Biochemist: Which surface does this minibinder cover on its target, a DUF6705 domain-containing protein from Weeksellaceae?

The target sequence: MKNMLKIIPIFIVTLFMFNCKAQDSIPNPGDNILDNNINKFVGTWYWADNGNSFKIILKKENILFTSANIRADRLIGFHQFIQNNIIIEDATQYSNTNYTDKKSTILGAGVKNEANLISGSIRHLTKNKSVHFEIQYIDPTHIKLTELKNTPGIKVNLPGKPPYDRSISLPQDIILTKQ

The starting binder: MDLEELIDEIFNEHGKDVDGLISIVKRLGLSEEEREKIIKLIEKASKNNDPDLFYFIYQILKDLARKQK

Predicted structure:
């Protein structure tokens, strides 16, 4: 009886040590990185305020990085921005396309250990640049676009090219409702 | 400049700066196996001029840099 109790703790520690192998977060060729935590972000999300609106259509796709032979779950997306009742940016007409059609304007991924956060890039079509986004999951009918930002660093103005436009006219710090 | 900011600078200015990315990899405190894997990904992205794979590498590097804190 007493010897059985001592054996149990040793066995548990041994199993824990095998399960505590350092996880390699860097994938190998042939790997498929699944992420079910991003499923809840799928849908059409809409915000409006006084003649301005922002719509994002998010779809989950298991995409192939062909040069690395790695598959991963990603969000691809399409946005529409209306300002003063005028369409300023719109890719939502392409929402039925796949990643490889290269029509999406949003590429997002889950954030490790942050089940309620996605981040990625959105194409600022009128500024001809991509900007970083973060979106928080609030509840089944609400998400929050917390920030859009240019990446940090020094932008070099090339001779004969316009200066880098640091402005961002897309809305940020907004709550979008699921349609 | 912390590693996350340096990663952002490299990917925003020069998404194909292999030497800069390898320098970051050396500072991340990785195992030899991990280092070899991420360097191989960087080399594949550069060889194929693959912006989507560079962005995937960017996310891996950001996650690894966050772990160092």
């Amino acid at each position: 009886m007493k010897n059985m109790l001592k054996i149990i703790p040793i066995f548990i520690v041994t199993l824990f040590m095998f399960n505590c192998k350092a996880q390699d977060s860097i994938p190998n060729p042939g790997d498929n990185i699944l992420d079910n935590n991003i499923n809840k972000f799928v849908g059409t999300w809409y915000w409006a305020d006084n003649g301005n609106s922002f719509k994002i259509i998010l779809k989950k796709e298991n995409i192939l990085f062909t040069s690395a032979n790695i598959r991963a779950d990603r969000l691809i997306g399409f946005h529409q921005f209306i300002q003063n009742n005028i369409i300023i940016e719109d890719a939502t007409q392409y929402s039925n396309t796949n990643y490889t059609d290269k029509k999406s304007t949003i590429l997002g991924a889950g954030v490790k250990n942050e089940a309620n956060l996605i981040s990625g890039s959105i194409r600022h079509l009128t500024k001809n640049k991509s900007v970083h986004f973060e979106i928080q999951y609030i509840d089944p009918t609400h998400i929050k676009l917390t920030e859009l930002k240019n990446t940090p660093g020094i932008k070099v103005n090339l001779p004969g090219k316009p200066p880098y436009d640091r402005s961002i006219s897309l809305p940020q710090d907004i709550i979008l409702t699921k349609q | 400049m912390d590693l996350e900011e340096l990663i952002d600078e490299i990917f925003n200015e020069h998404g194909k700066d292999v030497d800069g990315l390898i320098s970051i990899v050396k500072r991340l405190g990785l195992s030899e196996e991990e280092r070899e894997k991420i360097i191989k990904l960087i080399e594949k992205a550069s060889k194929n001029n693959d912006p989507d794979l560079f962005y995937f590498i960017y996310q891996i590097l950001k996650d690894l840099a966050r772990k160092q804190k």

Structural biologist: Binder helices 3 and 4 cover the target's I26–P27 loop, the patch from F65 to I70, and the surface around Y99 and G120. Every structure and every effect on binding here is computed, not measured.

Biochemist: How does the binder fare with K44R+L53N?

Structural biologist: Predicted affinity is much lower. In helix 3, R44 loosens lysine's contact with target A68. In helix 4, L53 rests against target F65 and A68, whereas N53 hydrogen-bonds to the S67 and A68 backbone, and the binder shifts. Those bonds may not repay the loss of hydrophobic contact.

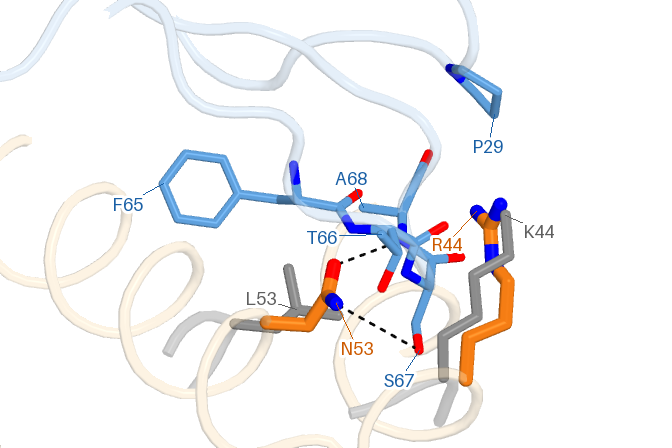
Binder edits L53N and K44R near target F65, S67 and A68, with old side chains gray, new ones orange and target residues blue. Dashes in these pictures mark polar contacts in a single prediction; the text goes by what most predictions agree on, which may be fewer bonds.

Biochemist: And E33T+I38Q+D50E+L53M?

Structural biologist: This mutant falls far behind in the prediction, with no reliable placement. It alters I38 against target I26, L53, and loop residue D50, which hydrogen-bonds to target S67; E33 has no steady partner. No single edit can be blamed.

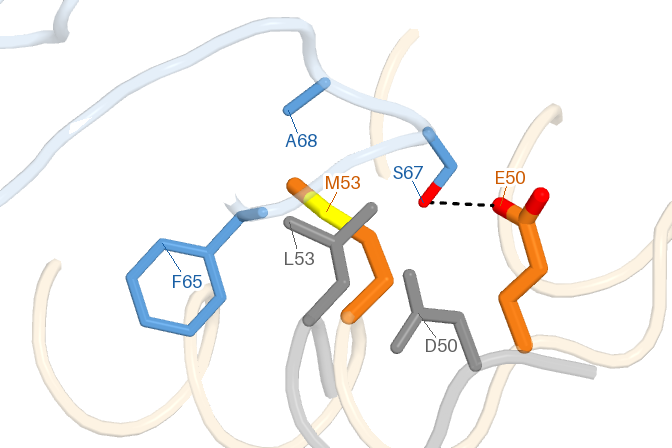
Binder edits L53M and D50E beside target F65, S67 and A68.

Biochemist: What about F11R+D63Y?

Structural biologist: It is predicted to strengthen binding and becomes the incumbent, the best design so far. The binder shifts, and R11 in helix 1 reaches target H132, where phenylalanine had no stable contact. D63 only grazed target K112, while Y63 lies against K112 and S25. Either added contact could help.

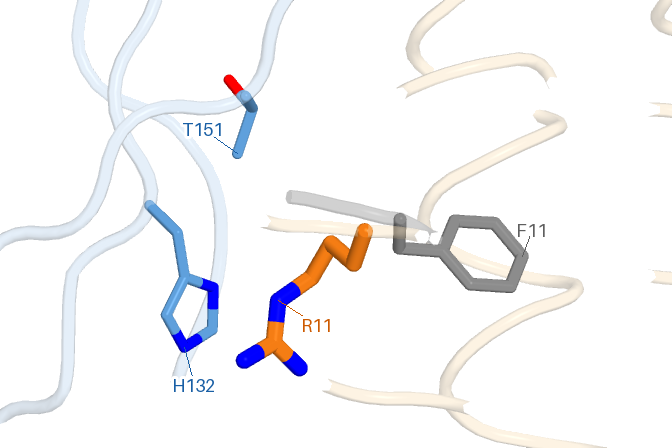
F11R near target H132 and T151, with the old binder overlaid on the new pose.

Biochemist: What does F56M do?

Structural biologist: It is computed to be favorable and is carried forward. In helix 4, F56 touches target P27 and F65; M56 keeps only F65. The contacts don't explain the gain, though a flexible side chain may fit this hydrophobic patch better.

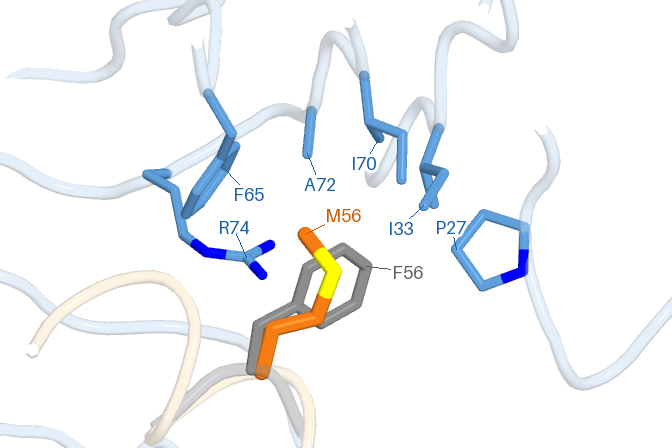
F56M among target P27, F65, I70 and R74.

Biochemist: And K44R+Y55L?

Structural biologist: The pair is predicted to be tolerated, with little change, so the incumbent stays. R44 touches target S67 as well as A68. In helix 4, L55 retains target G120 but loses tyrosine's S121 contact and T151 hydrogen bond. The ring seems dispensable, and R44's acceptance here points to L53N as the earlier problem.

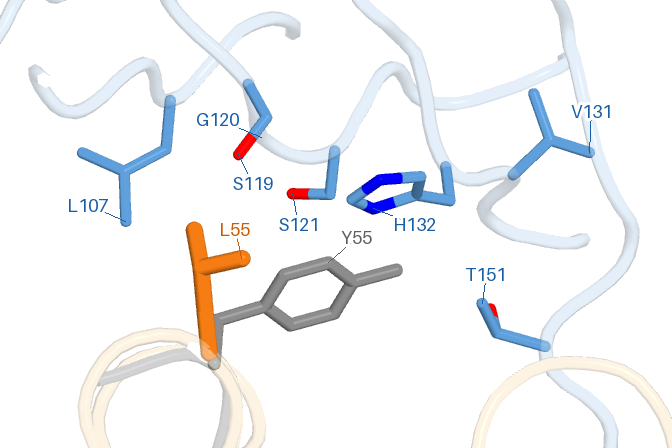
Y55L near target G120, S121 and T151.

Biochemist: How about N12E+G15E+Y55Q+Q59E?

Structural biologist: Predicted affinity is higher, making this the incumbent. E12 turns asparagine's contact with target K149 into a salt bridge. Loop residue E15 meets target T151 and bonds backbone to backbone with P152, which glycine only brushed, while neighboring H14 gains target I154 and K155. Q55 gives up T151 but hydrogen-bonds to target S121 and the L107 backbone. E59 swaps a hydrogen bond to target S119 for a salt bridge with R74. The credit can't be divided.

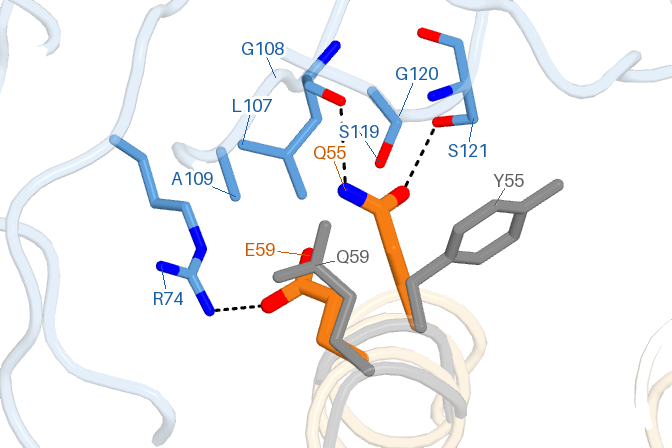
Y55Q and Q59E near target R74, L107, S119 and S121.

Biochemist: What happens with E12R+K37F+K44Q+D52M?

Structural biologist: It is predicted to be severely damaging, and the binder finds no dependable position. R12 would put positive charge beside target K149. Phenylalanine cannot reproduce K37's bonds to target D24, I26 and N28, and methionine is a poor substitute for D52's hydrogen bond to target Y99. K44's contact with A68 is also at stake.

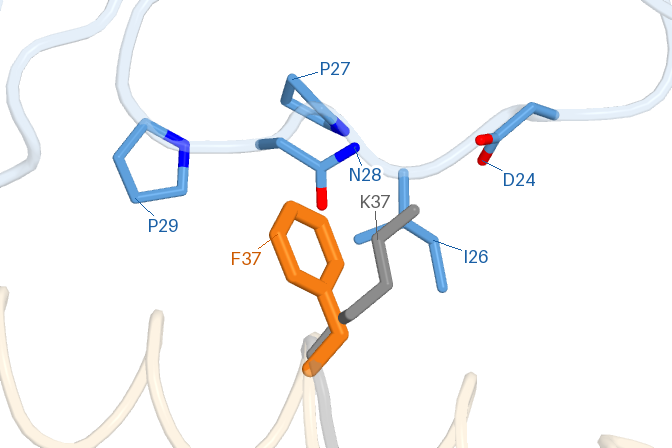
K37F near target D24, I26 and N28, with the mutant overlaid on the earlier pose.

Biochemist: And E15G+Q55Y+E59Q+Y63D?

Structural biologist: Restoring these starting residues is predicted to weaken binding greatly. G15 releases target T151 and P152, Y55 lacks glutamine's hydrogen bonds, Q59 loses the R74 salt bridge, and D63 loses target S25. Binder H14 also leaves its partners. The replaced residues evidently matter as a group.

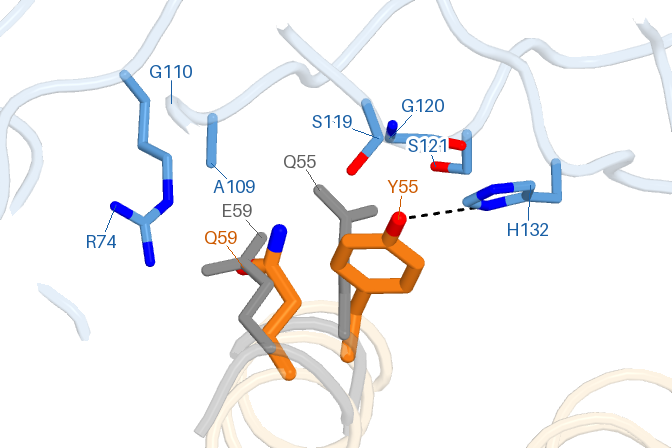
Q55Y and E59Q near target R74, G120 and S121.

Biochemist: What about H14A alone?

Structural biologist: It comes out far behind in the prediction. Alanine lacks histidine's reach to target I154 and K155, and the binder also loses the E12 bridge to K149 and R11's contact with H132. H14 probably helps seat the whole end of helix 1.

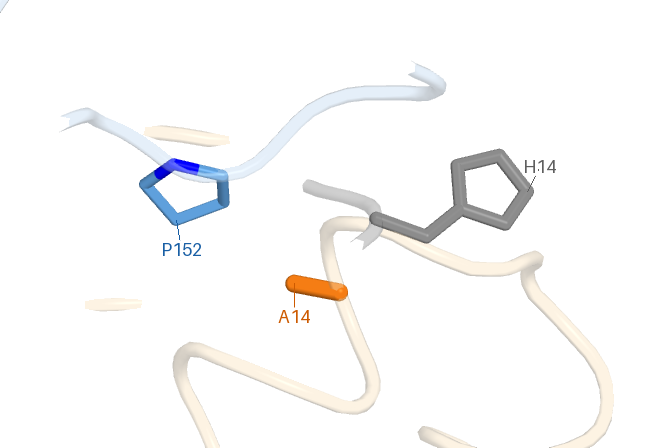
H14A near target P152, with the old binder overlaid on the new pose.

Biochemist: And N48G+D52E?

Structural biologist: This is computed to be strongly unfavorable. G48 nearly loses asparagine's contact with target S67. E52 keeps target Y99 and L107 but loses F65, the binder shifts, and E12 parts from K149. The longer acid may misalign the interface, or glycine may loosen helix 3.

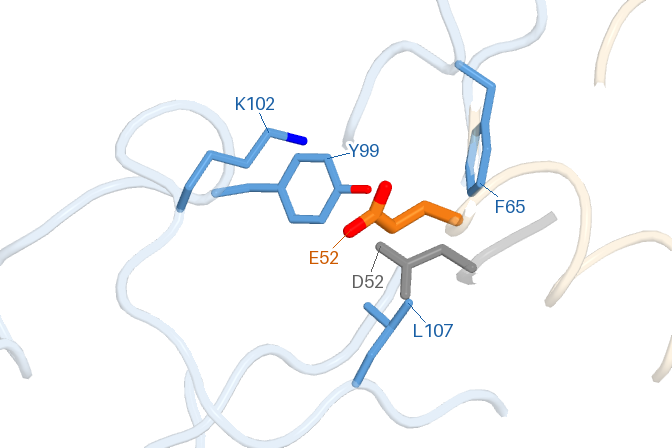
D52E beside target F65, Y99 and L107.

Biochemist: How does K16S+K40R+E59N+Y63D do?

Structural biologist: Predicted affinity drops sharply. Binder positions 16 and 40 make little or no contact before or after. N59 loses target R74 and D63 loses S25, while the E12 salt bridge and H14's contact with I154 also disappear. The cause could be spread among the edits.

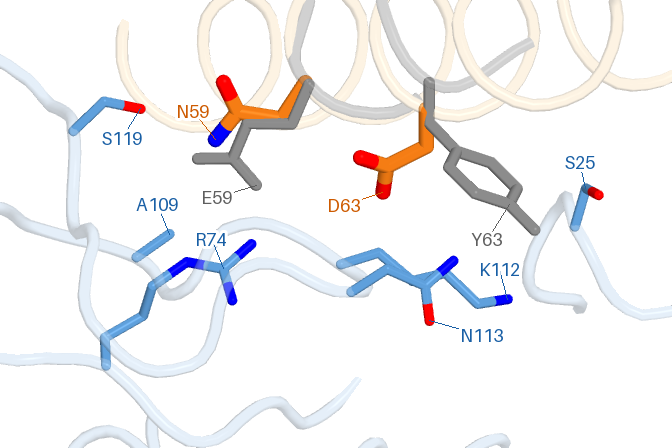
Y63D and E59N near target S25, R74 and K112.

Biochemist: What of E12R+E15D+M56P+I60V?

Structural biologist: It is predicted to be very damaging, with no trustworthy complex to inspect. R12 again reverses the charge facing target K149, and D15 shortens the side chain at T151. Proline may distort helix 4 where M56 meets target F65 and I70, and valine trims the residue covering target P27.

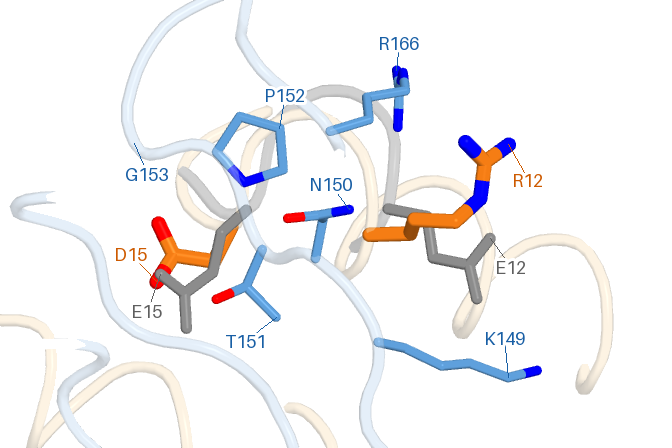
E12R and E15D near target K149, T151 and P152, with the mutant overlaid on the earlier pose.

Biochemist: And E13D+E15D+D50T+Y63E?

Structural biologist: The prediction puts this mutant far behind. D13 loses glutamate's salt bridge to target R166, and D15 loses T151 and P152, suggesting these acids need their length. T50 forfeits the S67 hydrogen bond. E63 trades target S25 for a salt bridge with K112, which doesn't rescue the combination.

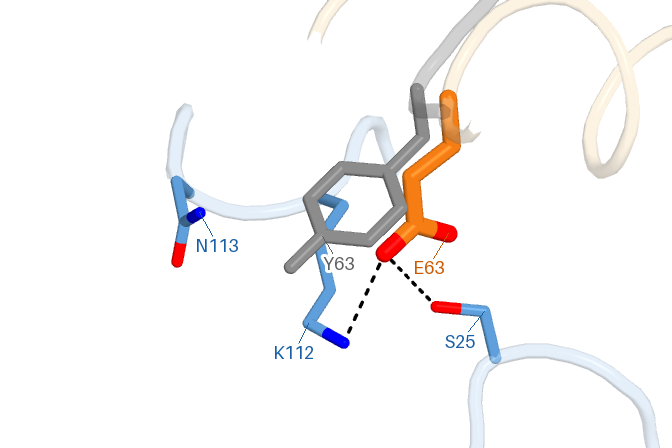
Y63E near target S25 and K112.

Biochemist: What does E59D do by itself?

Structural biologist: It is predicted to be tolerated, with essentially no change, and the incumbent stays. The shorter acid loses the bridge to target R74 and only skims A109 and S119. That bridge apparently contributes little, although negative charge nearby might still help.

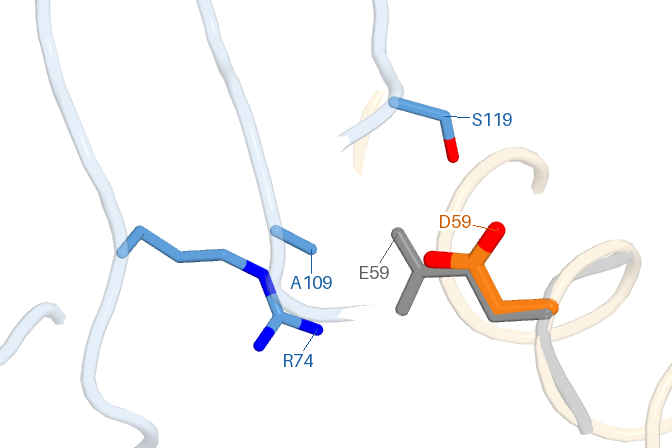
E59D near target R74, A109 and S119.

Biochemist: And R11K+L53E?

Structural biologist: The pair is predicted to weaken binding substantially. K11 loses target T151 and hardly reaches H132, and binder E12 and H14 lose K149 and I154. Leucine's A68 contact gives way to hydrogen bonds from E53 to the target's T66–A68 backbone. As with asparagine, a polar group may be costly to bury beside F65, but neither edit is isolated.

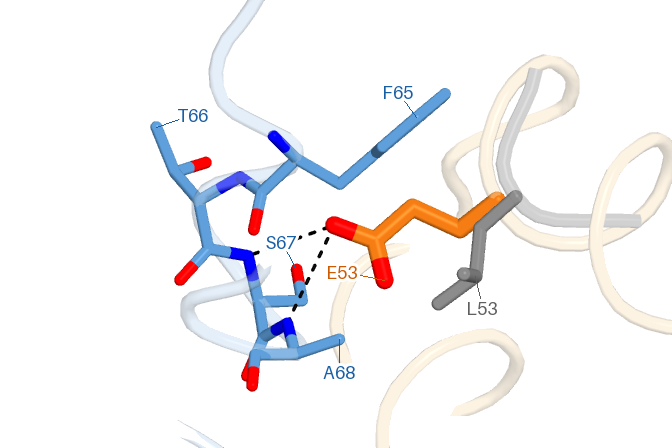
L53E beside target F65, T66, S67 and A68.

Biochemist: How about E12S+E34R+N48Q+R66Q?

Structural biologist: Predicted affinity is far lower. S12 exchanges the K149 salt bridge for a backbone hydrogen bond to target T151, and binder E15 loses its contacts. R34 keeps target I26 and adds bonds to D24 and S25, Q48 keeps S67, and Q66 loses only glancing contacts. The disruption around position 12 is a plausible cause.

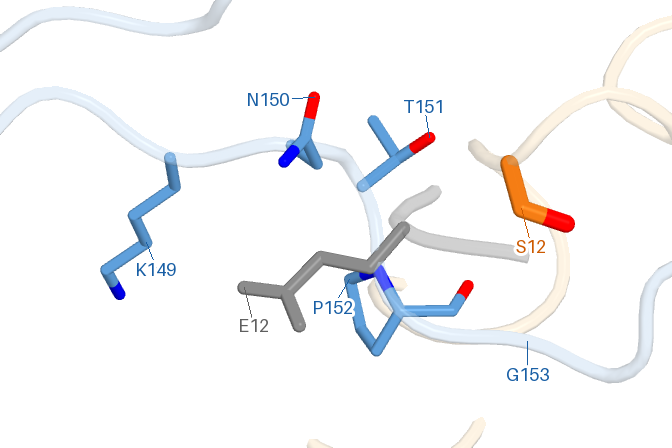
E12S near target K149, T151 and P152.

Biochemist: Which design is best overall?

Structural biologist: The incumbent, carrying F11R+N12E+G15E+Y55Q+F56M+Q59E+D63Y. It comes out far ahead of the start in the prediction, with a confidently modelled interface.

Its sequence: MDLEELIDEIREEHEKDVDGLISIVKRLGLSEEEREKIIKLIEKASKNNDPDLFQMIYEILKYLARKQK

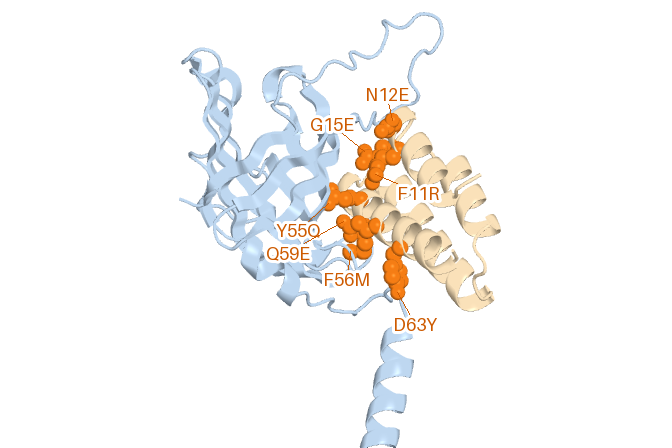
The final complex, with the target pale blue, the binder pale orange and side chains differing from the start as orange spheres.

Biochemist: So what does this target want from a binder?

Structural biologist: The predictions favor extending the interface to target K149–K155 and R166, with binder H14 as an anchor, glutamates at 12, 13 and 15, and R11 against target H132. Over target I26, P27, F65 and A68, they favor hydrophobic residues: binder I38, L53, M56, I60 and L64. Around these, the best design has polar K37, N48, D50, D52 and Q55, plus Y63 against target S25 and K112. Position 59 accepts either acid.

Only M56 over phenylalanine, H14 over alanine and the tolerance at 59 rest on single edits. Combined edits further suggest avoiding positive charge at binder position 12, shorter acids at 13 and 15, polar residues at 53, acids at 63 and proline in helix 4.